Nanobody variants against regulatory protein RecX

Target, RecX from Aquirufa: MKSEVLQKLARYCAYQERCKWEIQVKMDSFLVLPEDQQAYLDWLEDNNYLNQERFARLFVRSKFNQKSWGRNKIKFELKRLQVSDALVQTALSELRELPYESTLESMLNEKFKHLKDLNDWAKKQKCYQYAMRKGFEPDLISLYIQQLN

Starting nanobody, numbered sequentially along the chain: ELQLVESGGGLVQAGGSLTVSCAASGRTISDFDLGWSRQAPGKERELVAGIEDNGSTRYADSVKGRFTISRDNAKNTLYLQMNSLKPEDTAMYYCAAKLRSVSTEWIDIDFAYWGQGTQVTVSG

A model of the two together, with the target as the first chain:
């Protein structure tokens, strides 16, 4: 392993939490051959620069707080980043400590309040579609849709 | 592996317009956030425009209102429309791509794929 490459990767990880795939892509840009990459990954993991669970937990909290993503969207994006199914389930437990349902409720009320020139049925359909795109569960969305006035 | 190739650079008079484009191959750009950076002689590389996969855009203050970033996922291509060009816009322009991840900040260290660049020269 080359010391210069290790320092660049450590800076990359220190700047922001990275998943394994992000680090592999960065190693490709440094022309690290595929057969050499595992040694760098092991070093980064041993030195706490890389931790897939820590990444996944932060991803869940960050996307919920910043983008108001629901469980289904967060799960899909973590799988897309090649986080294992087991770690995805572990990371989703972060939502238990966050105001998940009240955020959905507030989001629906705000969307409904700002829709104009539509009857209530049409407004509710747009709110449902909006929350579905954010990745909230259909049965939970339906529960809070019923409460809209 | 995503490969990026810029084109459309050239010489243009101050006040003129130019469009540069970035053709991607090897992978679809639909999975990536994309950006344009530039590097003028003797200066550090500067991100001038970014576009998310959902179409949200951002611009450096120095180009706001003059430059427009766009993407065409069907053609696997990124564009930068540059209007009201000034001599200080003279630079090598690079397209870049990053995976959508934890941070929403737009800085060079987050980008992993870079093109070779296309030169834009603005004469006044």
């Amino acid at each position: 392993m080359k010391s210069e490459v290790l320092q660049k990767l450590a800076r990359y990880c220190a700047y922001q939490e990275r998943c394994k795939w992000e680090i592999q892509v960065k190693m490709d840009s440094f022309l690290v051959l595929p057969e050499d990459q595992q040694a760098y990954l092991d070093w980064l993991e041993d030195n706490n620069y890389l931790n897939q669970e820590r990444f996944a937990r932060l991803f869940v909290r960050s996307k919920f707080n910043q983008k108001s993503w629901g469980r289904n969207k967060i799960k899909f994006e973590l799988k897309r980043l090649q986080v294992s199914d087991a770690l995805v389930q572990t990371a989703l437990s972060e939502l238990r400590e966050l105001p998940y349902e009240s955020t959905l409720e507030s989001m629906l009320n705000e969307k409904f309040k700002h829709l104009k020139d539509l009857n209530d049925w049409a407004k509710k359909q747009k709110c449902y579609q909006y929350a579905m795109r954010k990745g909230f569960e259909p049965d939970l969305i339906s529960l809070y849709i019923q409460q809209l006035n | 592996e995503l490969q990026l190739v810029e084109s459309g650079g050239g010489l243009v008079q101050a006040g003129g317009s130019l469009t540069v484009s970035c053709a991607a191959s090897g992978r679809t750009i639909s999975d990536f956030d994309l950006g344009w950076s530039r590097q003028a002689p003797g200066k550090e590389r500067e991100l001038v425009a970014g576009i998310e996969d959902n179409g949200s855009t951002r611009y450096a203050d120095s180009v706001k209102g003059r430059f427009t970033i766009s993407r065409d996922n069907a053609k696997n291509t990124l564009y930068l429309q540059m209007n009201s060009l000034k001599p200080e816009d003279t630079a090598m322009y690079y397209c870049a791509a990053k995976l959508r991840s934890v941070s929403t900040e737009w800085i060079d260290i987050d980008f992993a794929y870079w093109g070779q660049g296309t030169q834009v020269t603005v004469s006044g």

All structures here are computed, so every effect on binding is a prediction rather than a measurement.

Step 1. What does I109E do in the binder's CDR3? Result: The predicted effect is strongly negative. Ile109 rests against the target's Tyr12 and Tyr15 and makes a backbone hydrogen bond to Lys26, whereas the glutamate variant has no reliable pose. A charged group probably suits this aromatic patch poorly. The starting design remains the baseline.

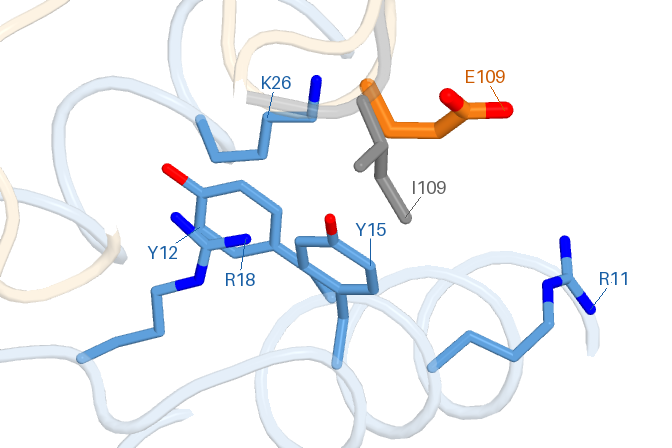
I109E near target Tyr12, Tyr15 and Lys26, with the old side chain gray, the new one orange and target residues blue. Dashes in these pictures mark polar contacts in a single prediction; some don't hold up in repeat predictions, and the text doesn't count them.

Step 2. How do R100G and V102P fare together in CDR3? Result: The pair has a large negative predicted effect and is dropped. In the baseline, Arg100 forms a salt bridge with target Glu77, and Val102 sits against target Gln16, Phe55, Leu58 and Phe59. The variant cannot be placed with confidence. Lost contacts or an altered loop shape could be responsible, and neither edit can be singled out.

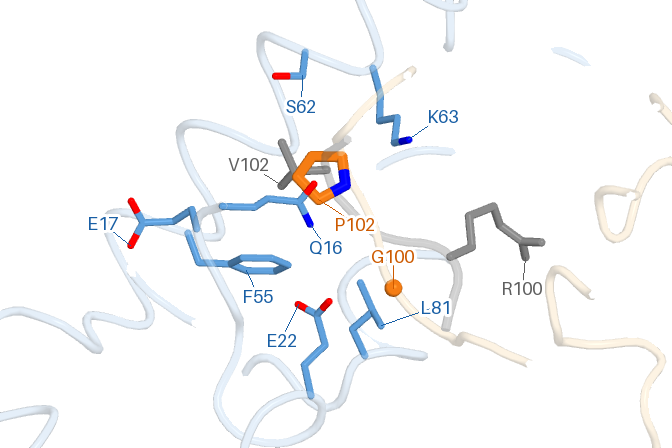
R100G and V102P overlaid on the earlier pose, near target Gln16, Phe55 and Lys63.

Step 3. What happens with D31Y in CDR1 and T104D in CDR3? Result: The predicted effect is strongly positive, and both edits enter the baseline. Thr104 only grazes target Gln66, while Asp104 forms a salt bridge with Lys63. Tyr31 stays against target Arg80 but gives up the aspartate's salt bridge, and binder Asp53 now pairs with that arginine. Among other shifts, binder Arg100 gains contact with target Phe59, and binder Arg27 leaves Trp21. The charge pair at 104 plausibly helps, but the two edits' contributions cannot be separated.

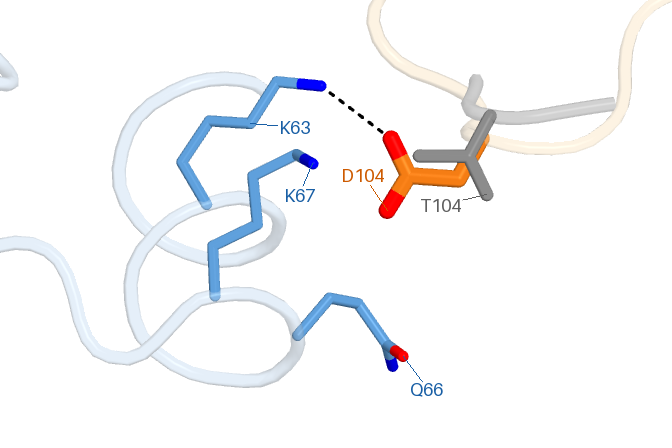
T104D beside target Lys63, Gln66 and Lys67.

Step 4. What comes of combining R100N and F111Y in CDR3? Result: The predicted effect is negative, so the baseline stands. Arg100 lies along target Phe59, Lys63 and Trp69 and pairs with Glu77, while the shorter, neutral asparagine hardly reaches the surface. Tyr111 keeps the backbone hydrogen bond to target Lys26. Losing the arginine is the likelier cause, though it is not tested alone.

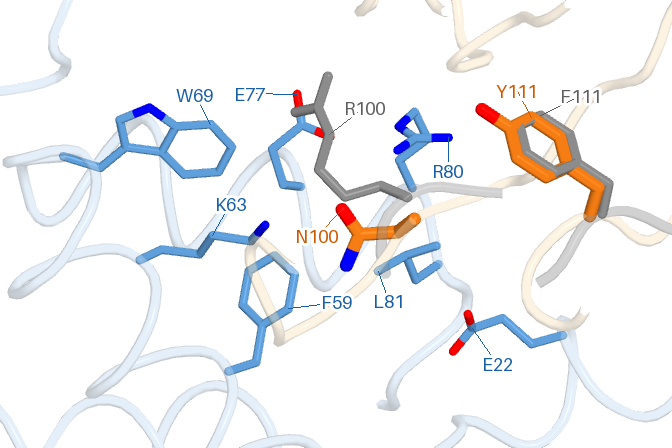
R100N and F111Y, with target residues including Phe59, Trp69 and Glu77.

Step 5. How does the design respond to D53S in CDR2? Result: This edit has a positive predicted effect and is carried forward. Asp53 forms a salt bridge with target Arg80 but also lies near the negatively charged Glu77. Ser53 merely brushes Arg80, and binder Tyr31 gains contact with target Trp21. Relief from repulsion, perhaps with that added packing, appears to outweigh the lost salt bridge.

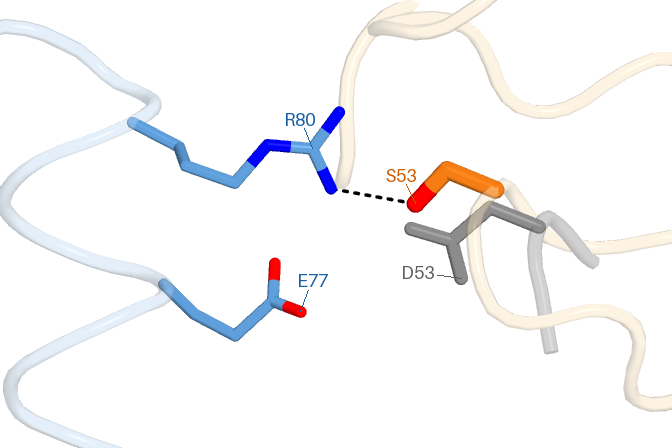
D53S beside target Glu77 and Arg80.

Step 6. What about R27M in CDR1 with F111E in CDR3? Result: Together their predicted effect is strongly negative, and neither is kept. Baseline Arg27 pairs with target Asp28, and Phe111 makes a backbone hydrogen bond to Lys26. No dependable complex emerges for the variant. Methionine cannot keep the salt bridge, and glutamate may unsettle the loop, so either edit could contribute.

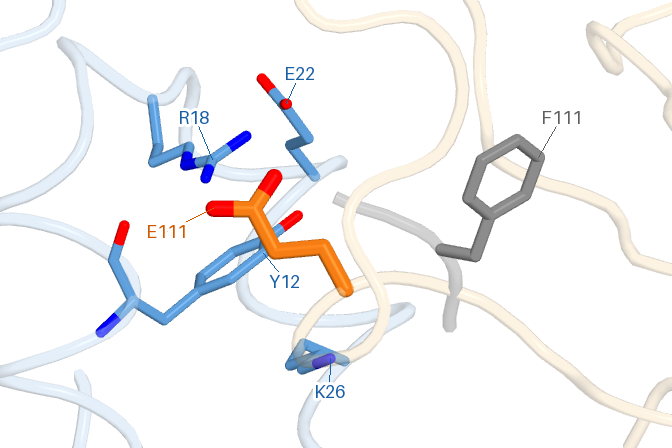
F111E overlaid on the earlier pose, near target Tyr12, Arg18, Glu22 and Lys26.

Step 7. What does S101D change in CDR3? Result: Its predicted effect is strongly negative, and serine stays. Ser101 hydrogen-bonds to target Glu22 and has a backbone hydrogen bond to Lys63. With aspartate, the binder's position becomes uncertain, plausibly because the edit sets one negative charge beside another.

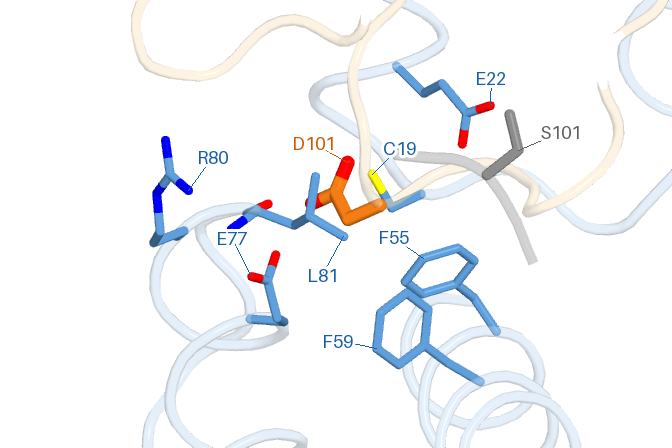
S101D overlaid on the earlier pose, near target Glu22, Phe55 and Phe59.

Step 8. How does S101Q fare at the same position? Result: A large negative effect is predicted, leaving the baseline unchanged. Gln101 keeps serine's hydrogen bonds, adds one to target Gln16 and presses against Gln16 and Glu22, while binder Arg100 loses its packing against Lys63. These contacts do not readily explain so large a drop, though the longer side chain may crowd the site.

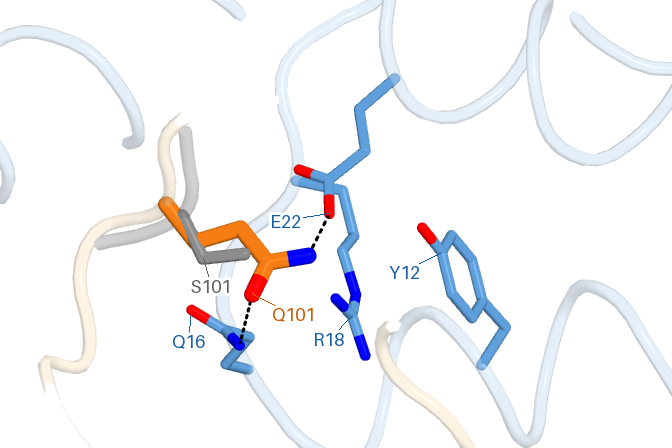
S101Q among target Tyr12, Gln16, Arg18 and Glu22.

Step 9. What follows from V102Q and D104Y in CDR3? Result: The predicted effect is strongly negative, and both are set aside. Val102 nestles against target Phe55, Leu58 and Phe59, and Asp104 by now pairs with both Lys63 and Lys67. The variant has no trustworthy pose. A polar amide on a hydrophobic patch and the loss of the salt bridges are both possible causes.

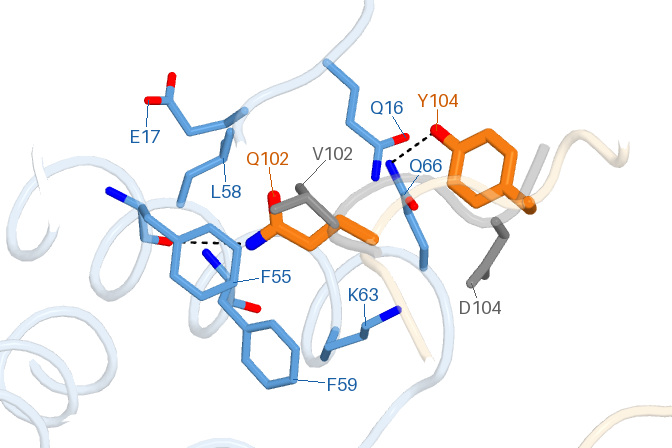
V102Q and D104Y near target Phe55, Leu58, Phe59 and Lys63.

Step 10. What is the effect of A112W, late in CDR3? Result: It is predicted to be strongly negative, so alanine remains. Ala112 fits against target Val25 and Lys26, with a backbone hydrogen bond to Ser29. The tryptophan variant cannot be reliably positioned, which suggests too little room for its rings against this helix.

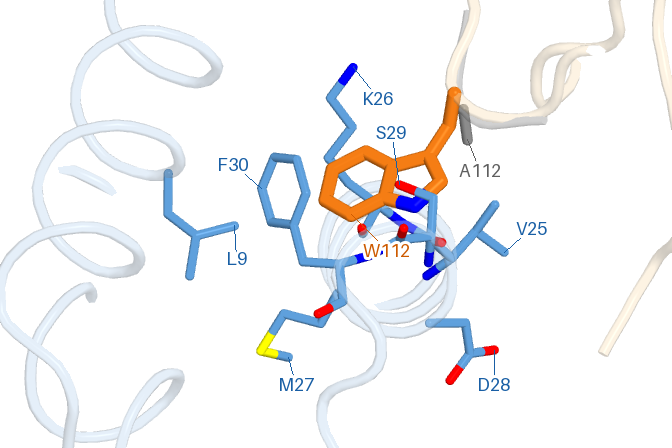
A112W overlaid on the earlier pose, near target Val25, Lys26 and Ser29.

Step 11. How does S101T in CDR3 compare with the baseline? Result: The predicted effect is about neutral, and the edit is not adopted. Thr101 keeps the backbone hydrogen bond to target Lys63 and trades the bond to Glu22 for contact with Gln16. Binder Arg100 loses contact with target Trp69. Since glutamine keeps the Glu22 bond yet fares far worse, being small and uncharged seems to matter more here than that bond.

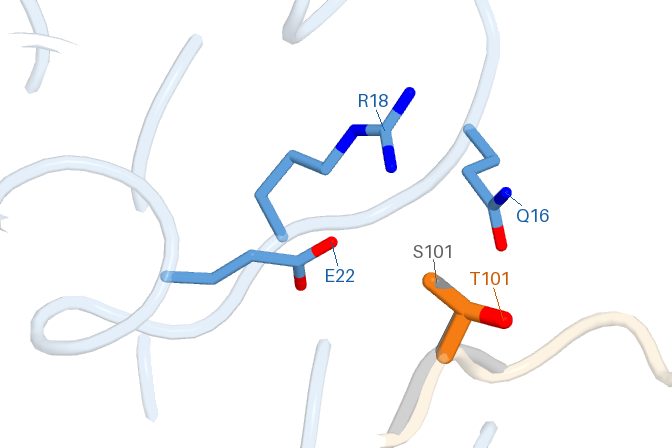
S101T beside target Gln16, Arg18 and Glu22.

Step 12. What do L99N and D104E do together in CDR3? Result: They have a strongly negative predicted effect and are discarded. Leu99 covers target Trp21, Glu22 and Val25, while Asp104 pairs with Lys63 and Lys67. The variant yields no convincing complex. Asparagine probably weakens the hydrophobic contact, but glutamate's extra length could also matter despite its unchanged charge.

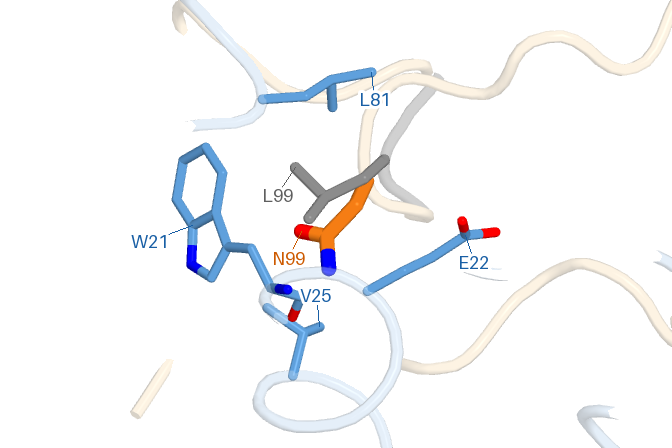
L99N overlaid on the earlier pose, near target Trp21, Glu22 and Val25.

Step 13. What happens with D104W alone in CDR3? Result: The predicted effect is large and negative, so aspartate is retained. Tryptophan cannot replace the salt bridges to target Lys63 and Lys67, and the binder's placement becomes unreliable. Lost charge and added bulk may both count, since the small, neutral threonine of the starting design still allows a defined pose.

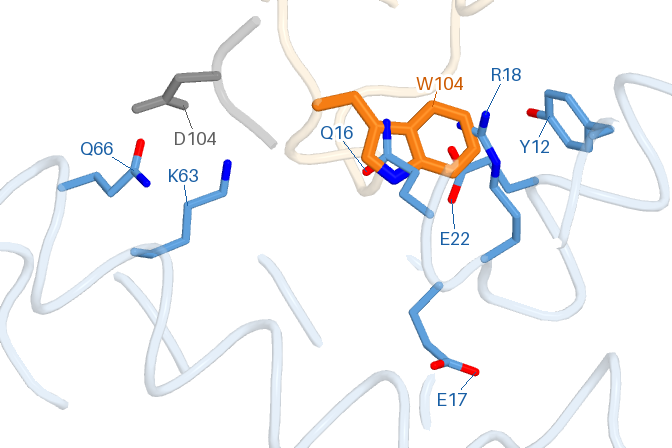
D104W overlaid on the earlier pose, near target Gln16, Lys63 and Gln66.

Step 14. How does Y31N play out in CDR1? Result: Essentially no change is predicted, and the baseline keeps tyrosine. Tyr31 leans on target Trp21 and Arg80, whereas Asn31 touches Trp21 and hydrogen-bonds to Arg80. One kind of contact apparently substitutes for the other, so the ring seems dispensable.

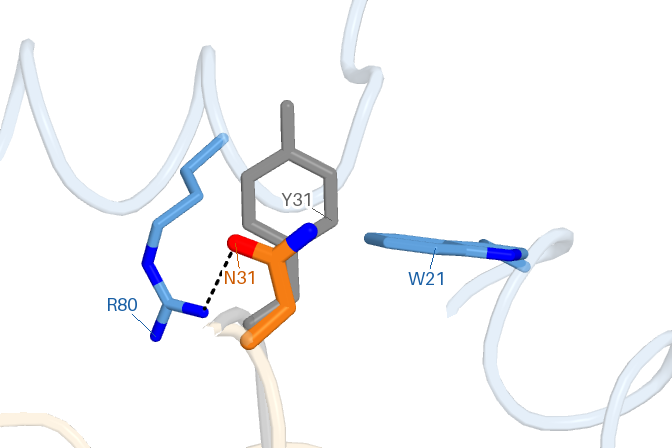
Y31N beside target Trp21 and Arg80.

Step 15. What does N54D do in CDR2? Result: The predicted effect is positive, and the edit joins the baseline. Asn54 only skims target Trp69 and Lys73, while Asp54 forms a salt bridge with Lys73. Binder Tyr113 also gains contact with target Ser29. The gains seem to outweigh the like charges now close together, binder Asp54 near target Glu77 and binder Arg100 near target Lys73.

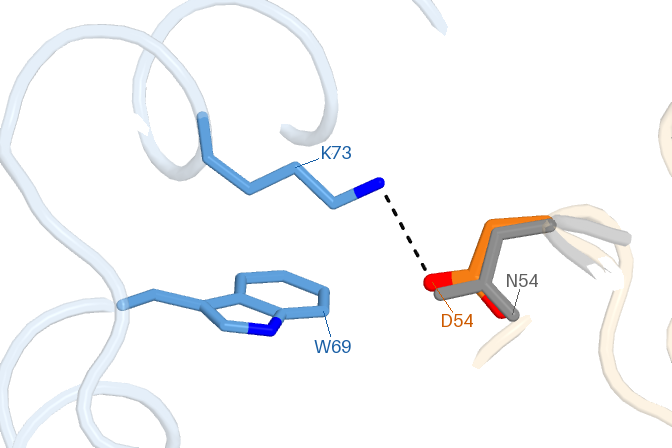
N54D beside target Trp69 and Lys73.

Step 16. How do R58Y in CDR2 and D110Q in CDR3 fare? Result: Their predicted effect is strongly negative, and the baseline holds. Arg58 lies near the like charge of target Lys67, while Tyr58 makes no lasting contact. Gln110 still hydrogen-bonds to target Gln16, but the salt bridge with Arg18 becomes a hydrogen bond. Binder Asp54 also loses its pairing with Lys73, and binder Arg100 leaves Phe59. New CDR3 contacts with Gln16 apparently cannot offset these losses, which cannot be assigned to either edit alone.

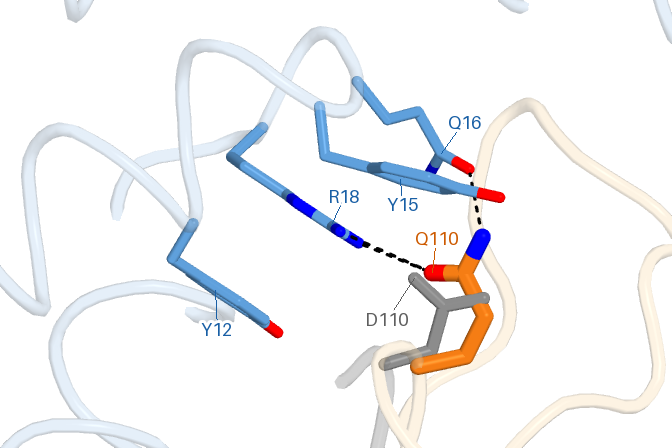
D110Q among target Tyr12, Tyr15, Gln16 and Arg18.

The best design overall comes from step 15 and carries D31Y, D53S, N54D and T104D. Relative to the start, the predicted effect is strongly positive, and the interface is modeled with confidence.

Final nanobody: ELQLVESGGGLVQAGGSLTVSCAASGRTISYFDLGWSRQAPGKERELVAGIESDGSTRYADSVKGRFTISRDNAKNTLYLQMNSLKPEDTAMYYCAAKLRSVSDEWIDIDFAYWGQGTQVTVSG

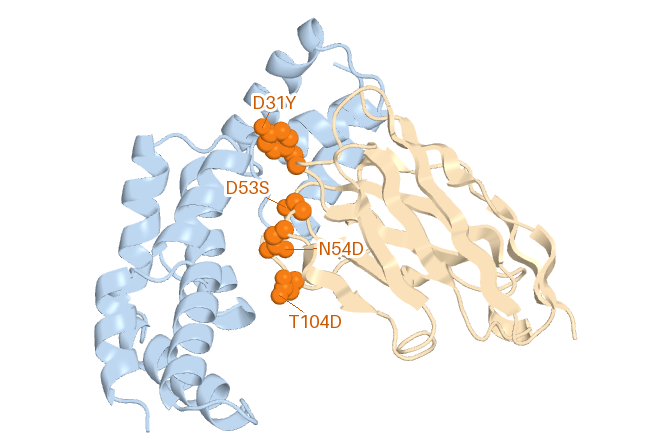
The whole final complex, with RecX pale blue, the nanobody pale orange and the side chains that differ from the start as orange spheres.

What does RecX want from a binder? The predictions favor an interface carried mainly by CDR3, with hydrophobic side chains at binder positions 99, 102 and 109. Leu99 meets target Trp21 and Val25, Val102 meets Phe55, Leu58 and Phe59, and Ile109 meets Tyr12 and Tyr15.

Around these, they favor complementary charges: binder Asp54 for target Lys73, Arg100 for Glu77, Asp110 for Arg18, and Asp104 for the Lys63 and Lys67 patch, where it pairs with Lys67 in the final model. The evidence for positions 99, 100, 102 and 110 comes from paired edits and is less certain.

Small, uncharged residues are favored at binder positions 53 (serine), 101 (serine or threonine) and 112 (alanine), while 31 accepts tyrosine or asparagine. The predictions argue against polar or charged groups on the hydrophobic patches, an acid at 53 or 101, and bulk at 101, 104 or 112.